# Side-chain changes in a minibinder against a pyridoxamine 5'-phosphate oxidase domain protein

Our target was a pyridoxamine 5'-phosphate oxidase N-terminal domain-containing protein. Its site ran across strands bearing tryptophan, valine and proline, bordered by helices and loops with many charged residues.

The target sequence: MTVTAIDTTSDLGSRAASRLRDEPVLWFVSVDPHDAPQPTPVWFLWDGADEVVVKSQPRTAKLRNVRGNARVAVHLNSTRSGDDVVVLTGTAAIDDVGLSPDERTAYDAKYAEGIRGLGMTADGFHEDYSVTVRVRLERLRGY

The starting binder, a helical protein of 69 residues: MLEQLFPHAEDPEEFEELLQNMKAAAPDEEFAQKLIEAVKEKAKGGKKLSVAQIAHIWQRVHDKYFYEQ

Here is the predicted structure of the unmutated complex.
Amino acid sequence: MTVTAIDTTSDLGSRAASRLRDEPVLWFVSVDPHDAPQPTPVWFLWDGADEVVVKSQPRTAKLRNVRGNARVAVHLNSTRSGDDVVVLTGTAAIDDVGLSPDERTAYDAKYAEGIRGLGMTADGFHEDYSVTVRVRLERLRGY
Amino acid sequence: MLEQLFPHAEDPEEFEELLQNMKAAAPDEEFAQKLIEAVKEKAKGGKKLSVAQIAHIWQRVHDKYFYEQ
């Protein structure tokens, strides 16, 4: 059987899967040229298994960081008291191919209201956020 | 300081979680001021923003702030 970081037979893995499916915000942590971690929230689409896809503008800090060090972490929001922790470590790569038609449809469905509320069209958003980053999810930690 | 964003959020309870994580991640006061200005610009006319939209604005500010460093 395929081994993935997110084991839905466990309580943590089941909760992580539900939240990756439903929540709009993921924190993306990359390492800068001075070996400093830099967290930023991103929009994302999870494939249901071991990959999330993130869209970026060109020439951004996160892309520079990934080019210099592919090791990343992603995490969801915790509660104020530090509960509901979901952290995944993995490897990021800049993907020259981009979103498949199915991925584009799912991404747009997930973020339709967010894009419209920022005064953008879906086509305009993807033209602006033209770079695709794929994160292979390798290890889940949390409680 | 980032509490100034509450009036611009559609759902204050949902925003509280994002706010706490943003406060933990914000690098300094200069960044926080740039974020507040960017959010206010998008919220002109009394518009309210979702958690997803505020996070997106943070990402834009963050990417510029750290790219030049």

Every structure and binding outcome here was predicted by computer, and none was measured. We compared each variant with the reference, the best design up to that point.

## Leucine in place of Met22

The binder's Met22, in its second helix, rested against the target's Trp27. With leucine there, the variant underperformed in silico and had no reliable placement on the target. Perhaps branched leucine could not follow flexible methionine along the ring.

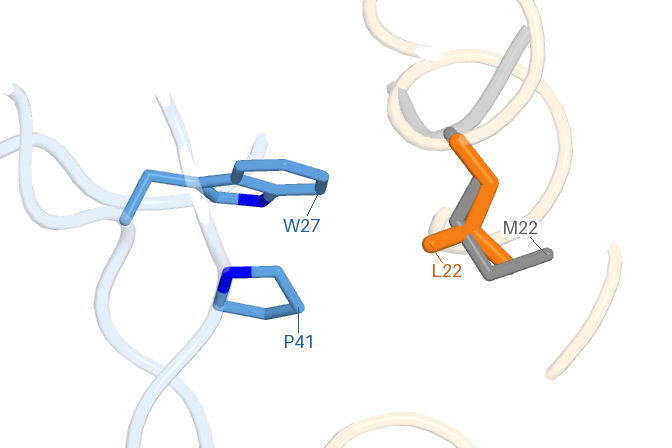
Leucine (orange) in place of Met22 (gray), with the target's Trp27 and Pro41 in blue. Throughout, dashed lines are the polar contacts of just the one model drawn; the text goes by what most predictions agree on, which may be fewer bonds.

## Isoleucine in place of Ala25, tryptophan in place of Tyr67

The binder's Ala25 touched the target's Trp27 and Pro39, while Tyr67 lay against target Arg59 and Thr60. Enlarging both was computed to be strongly unfavorable, and no convincing complex emerged. Crowding was plausible, though this pair alone could not tell us where.

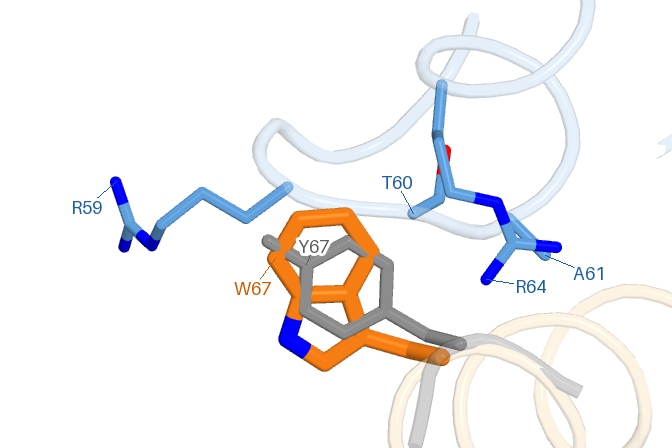
Tryptophan in place of Tyr67, beside target Arg59, Thr60 and Arg64.

## Leucine in place of both Trp58 and Arg60

In the binder's fourth helix, Trp58 covered target Trp27, Thr40 and Pro41. Arg60 formed a salt bridge with target Asp128 and a hydrogen bond with Tyr129. The double change was computed to be unfavorable. Leu58 reached only the target's Pro41 and Leu60 only its Tyr129, so lost aromatic packing, lost polar bonds or both could have mattered.

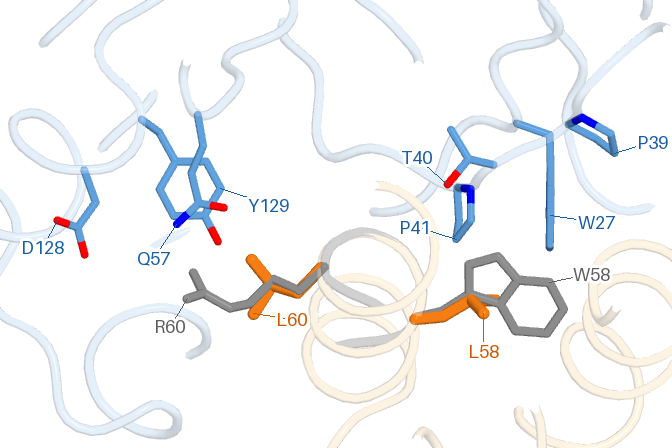
Leucines in place of Trp58 and Arg60, with target Trp27, Pro41, Asp128 and Tyr129.

## Leucine in place of Ala52, valine in place of Asp63

The binder's Ala52 nestled against target Pro24 and Trp43, while Asp63 touched target Thr60 and formed a salt bridge with Lys62. This variant underperformed badly in silico. It had no dependable bound structure, possibly owing to added bulk, the missing charge or both.

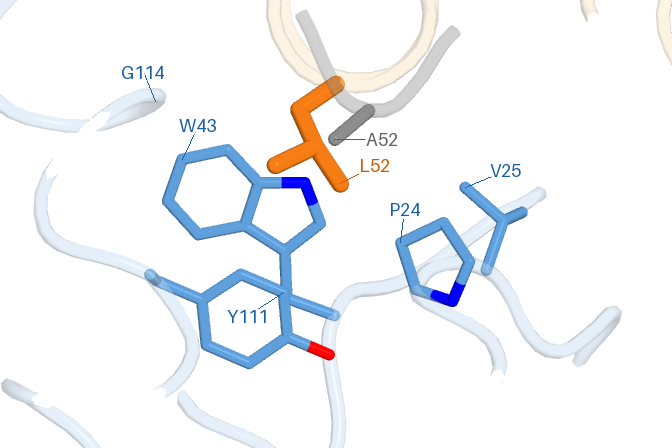
Leucine in place of Ala52, near target Pro24, Val25 and Trp43.

## Histidine in place of Tyr67

What about a smaller ring against the target's Arg59 and Thr60? Histidine was computed to be about neutral. It hydrogen-bonded to the backbone of target Arg59, perhaps offsetting contacts lost elsewhere.

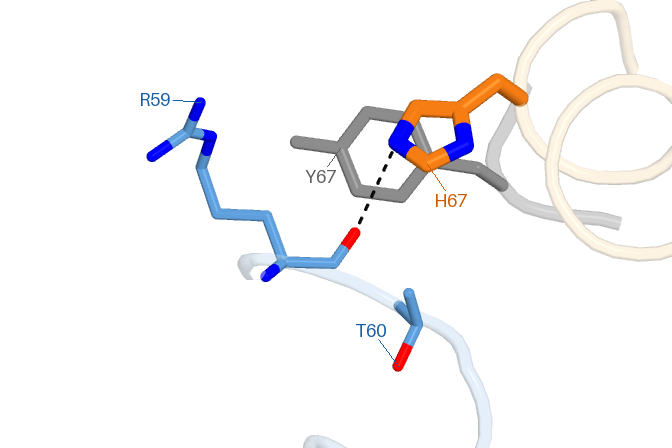
Histidine in place of Tyr67, near target Arg59 and Thr60, with the old binder overlaid on the new pose.

## Isoleucine in place of Asp63

Here the binder's Asp63, partner of the target's Lys62, changed alone. Isoleucine was computed to be strongly unfavorable, leaving no trustworthy complex. A branched hydrocarbon was probably a poor substitute for a carboxylate facing lysine.

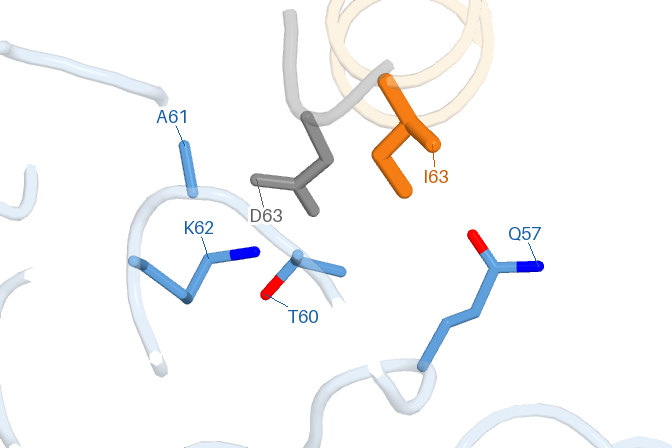
Isoleucine in place of Asp63, beside target Thr60 and Lys62.

## Arginine in place of Lys42

Lys42, in the binder's third helix, only grazed the target's Leu118. With arginine, the variant ran level with the reference in silico. The new side chain met target Leu118 and hydrogen-bonded to its backbone and that of Gly117, but these bonds may merely have replaced bonds to water.

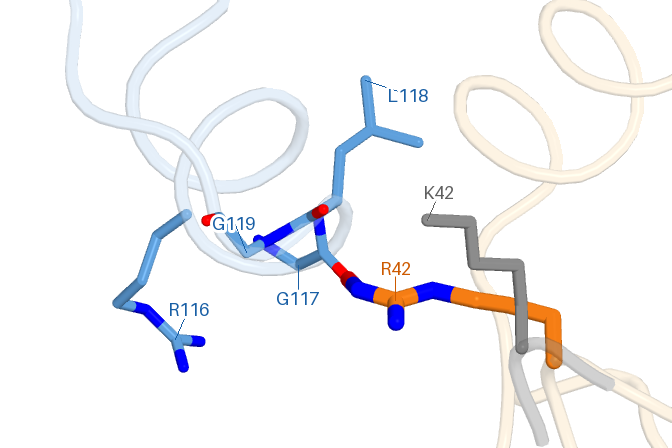
Arginine in place of Lys42, near target Gly117 and Leu118.

## Methionine in place of Asp63

Next, a flexible, uncharged chain replaced the aspartate facing target Thr60 and Lys62. The variant underperformed in silico. Methionine lay against target Gln57 and Thr60, apparently fitting more easily than isoleucine, but it too lacked the salt bridge.

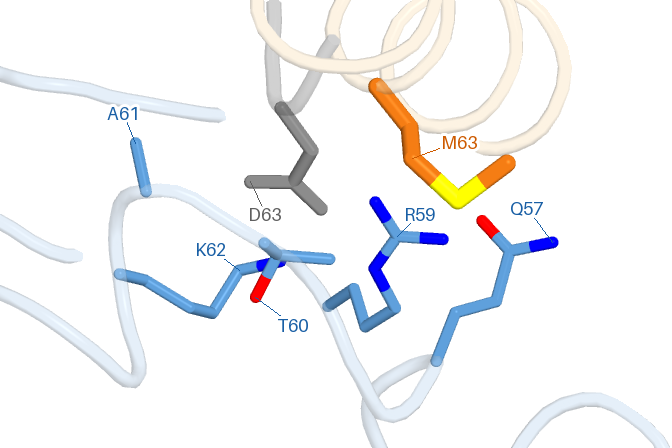
Methionine in place of Asp63, with target Gln57, Thr60 and Lys62.

## Serine in place of Phe66

The binder's Phe66 leaned on target Gln38, and its backbone hydrogen-bonded to target Arg64. Serine made little computed difference. It only brushed target Ala61 and Arg64, suggesting that the ring was dispensable. Our reference was still the starting design.

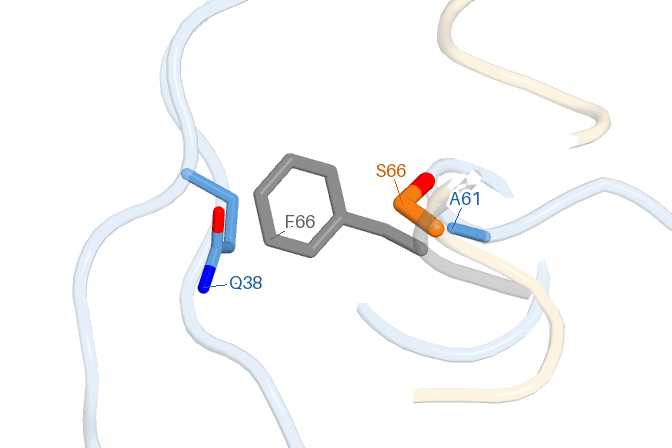
Serine in place of Phe66, near target Gln38 and Ala61.

## Lysine in place of Glu17, glutamine in place of Phe66

The binder's Glu17 sat near another negative charge, the target's Asp84, while Phe66 touched target Gln38. This variant outperformed the start in silico and became the reference. Lys17 met target Thr79, and Gln66 met target Ala61. Relief of charge repulsion was a reasonable explanation, but neither change was tested alone.

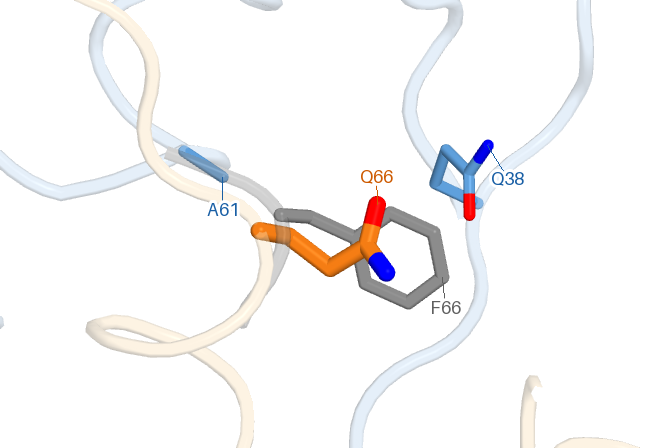
Glutamine in place of Phe66, near target Gln38 and Ala61.

## Leucine in place of Arg60

In this reference, the binder's Arg60 only skimmed target Gln57, Met120 and Tyr129. Leucine was computed to be unfavorable, although it settled against that tyrosine. The immediate contacts did not explain this, but attraction to the target's Asp128 may have been lost.

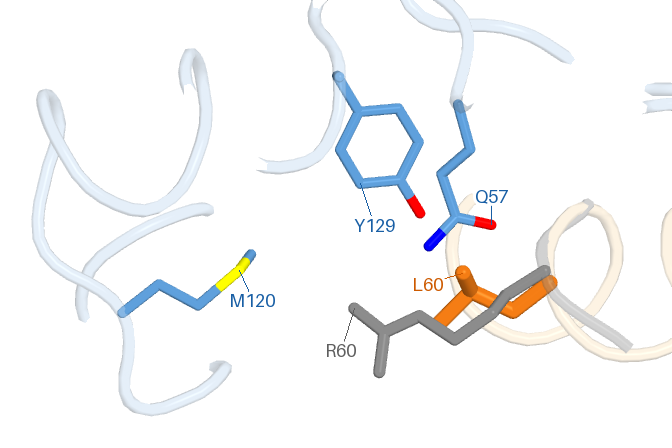
Leucine in place of Arg60, with target Gln57, Met120 and Tyr129.

## Tryptophan in place of Tyr67

The binder's Tyr67 still lay against target Arg59 and Thr60. Tryptophan alone was computed to be roughly neutral and kept the same partners. That pointed to isoleucine at binder position 25 as the likelier trouble in the earlier pair, although the reference had since changed.

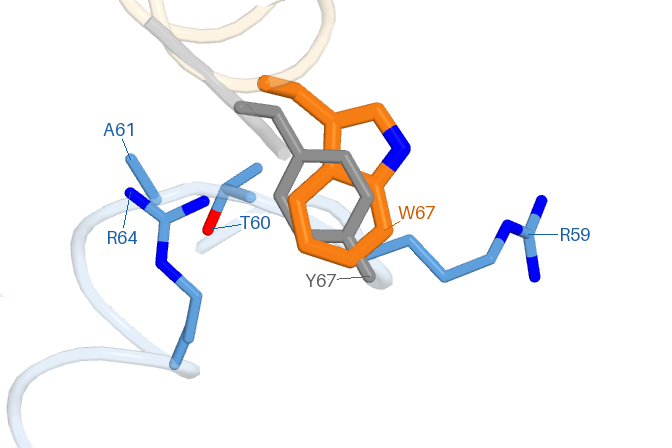
Tryptophan in place of Tyr67, beside target Arg59 and Thr60.

## Tyrosine in place of Lys42, leucine in place of Ala55

The binder's Lys42 now touched target Leu118 and hydrogen-bonded to its backbone, while Ala55 sat on target Val25 and Pro41. Together, the changes were computed to be highly unfavorable. Both new residues kept those neighbors, but the hydrogen bond vanished and the binder's second helix lost contacts. Leucine may have wedged the surfaces apart, though we could not separate its effect from tyrosine's.

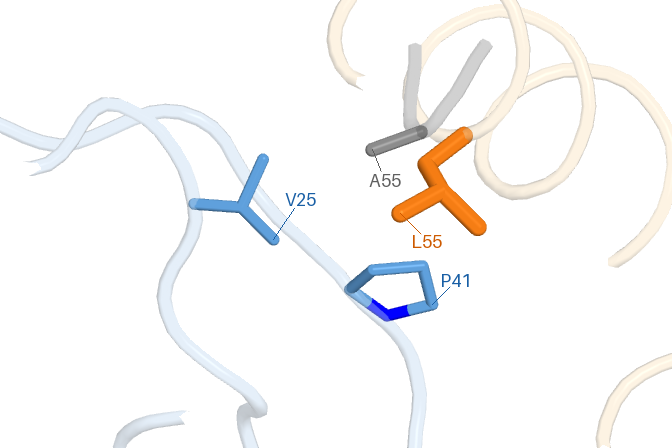
Leucine in place of Ala55, against target Val25 and Pro41.

## Valine in place of Ala52, isoleucine in place of Asp63

We returned to the alanine beside target Pro24 and Trp43, and the aspartate paired with target Lys62. The variant underperformed by a wide margin in silico, with no credible bound arrangement. Isoleucine alone had already been very costly, so valine's share remained unknown.

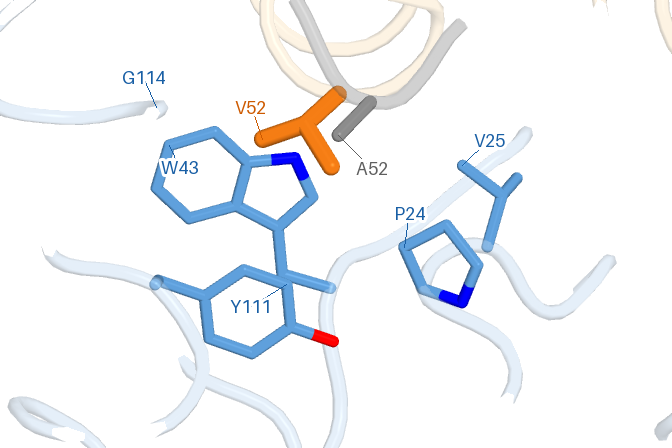
Valine in place of Ala52, near target Pro24, Val25 and Trp43.

## Isoleucine in place of Arg60, glutamine in place of Glu68

The binder's Arg60 lightly touched target Gln57, Met120 and Tyr129, and Glu68 had no consistent partner. This pair was computed to be unfavorable. Ile60 scarcely reached target Tyr129, and Gln68 remained unengaged. Longer-range charge effects at either position might have been responsible.

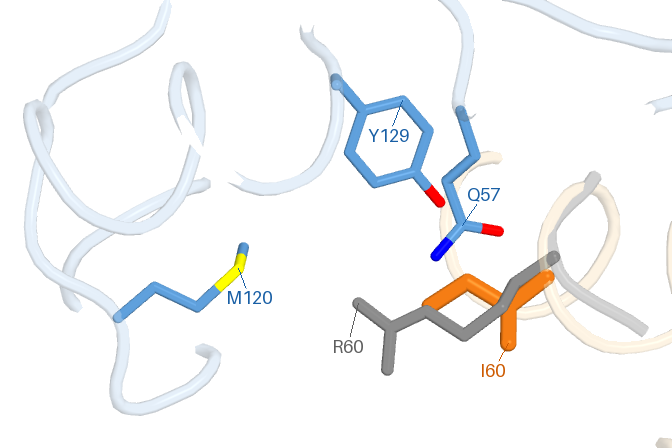
Isoleucine in place of Arg60, with target Gln57, Met120 and Tyr129.

## Glutamate in place of Tyr67

Now an acid replaced the ring against target Arg59 and Thr60. The variant greatly outperformed the reference in silico and took its place. Glutamate made only glancing contact with target Arg59, so direct contacts did not explain the gain. Its charge plausibly suited the target's basic stretch of Arg59, Lys62 and Arg64, an attraction that neither histidine nor tryptophan offered.

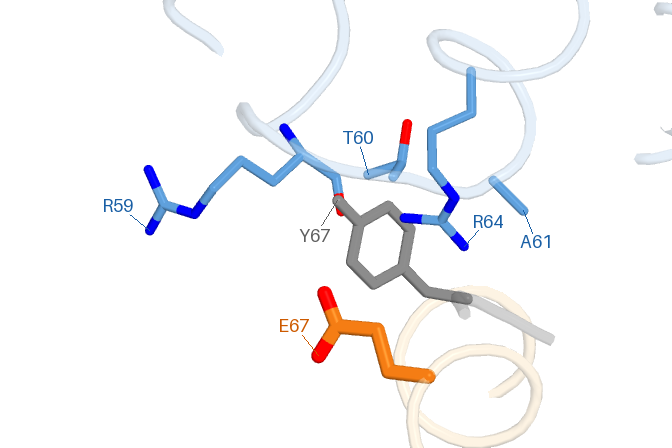
Glutamate in place of Tyr67, beside target Arg59, Thr60 and Arg64.

## Tyrosine in place of Trp58

The binder's Trp58 spanned target Trp27, Thr40 and Pro41. Tyrosine was computed to be favorable and was kept. It retained the packing against target Trp27 and Pro41, while the binder's His62 gained a hydrogen bond to target Thr40. The smaller ring may have made room for that bond.

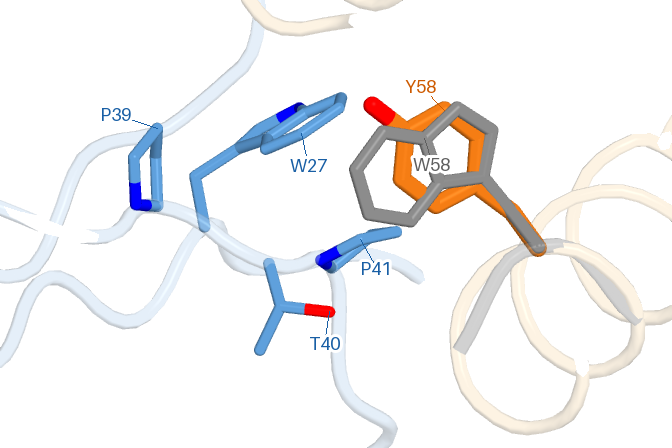
Tyrosine in place of Trp58, with target Trp27, Thr40 and Pro41.

## The resulting design and the target's preferences

That variant was the best overall, carrying lysine in place of Glu17, tyrosine in place of Trp58, glutamine in place of Phe66 and glutamate in place of Tyr67. It far outperformed the start in silico, with a confidently predicted interface.

Its sequence: MLEQLFPHAEDPEEFEKLLQNMKAAAPDEEFAQKLIEAVKEKAKGGKKLSVAQIAHIYQRVHDKYQEEQ

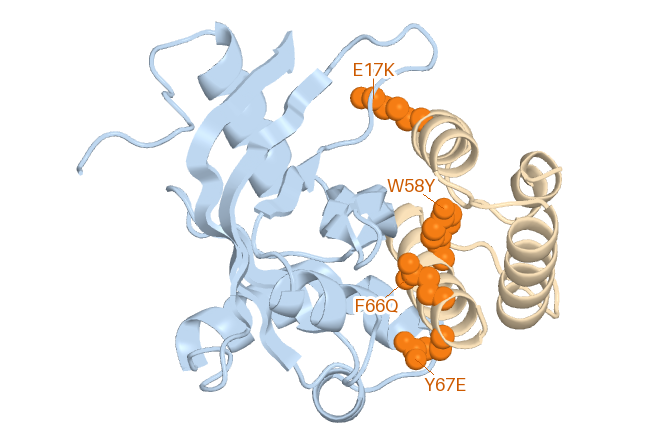
The whole complex, with the target pale blue, the binder pale orange and the side chains that differ from the start as orange spheres.

So what did this target want? Over its hydrophobic strands, the predictions favored methionine at binder position 22 and an aromatic ring at 58, preferably tyrosine. They also favored keeping alanine at 25, 52 and 55, though larger residues there were tested only in pairs. The binder's Asn21, Gln53, His56, Ile57 and Gln59 carried further contacts but were never varied.

Around that center, the predictions favored complementary charge: aspartate at binder position 63 for target Lys62, arginine at 60 for target Asp128, and glutamate at 67 near the basic stretch. Lysine at 17, which ultimately formed a salt bridge with target Asp84, was favored together with glutamine at 66. They argued against trading the charges at 60 and 63 for hydrophobic side chains and, more tentatively, against adding bulk where alanine already met the target.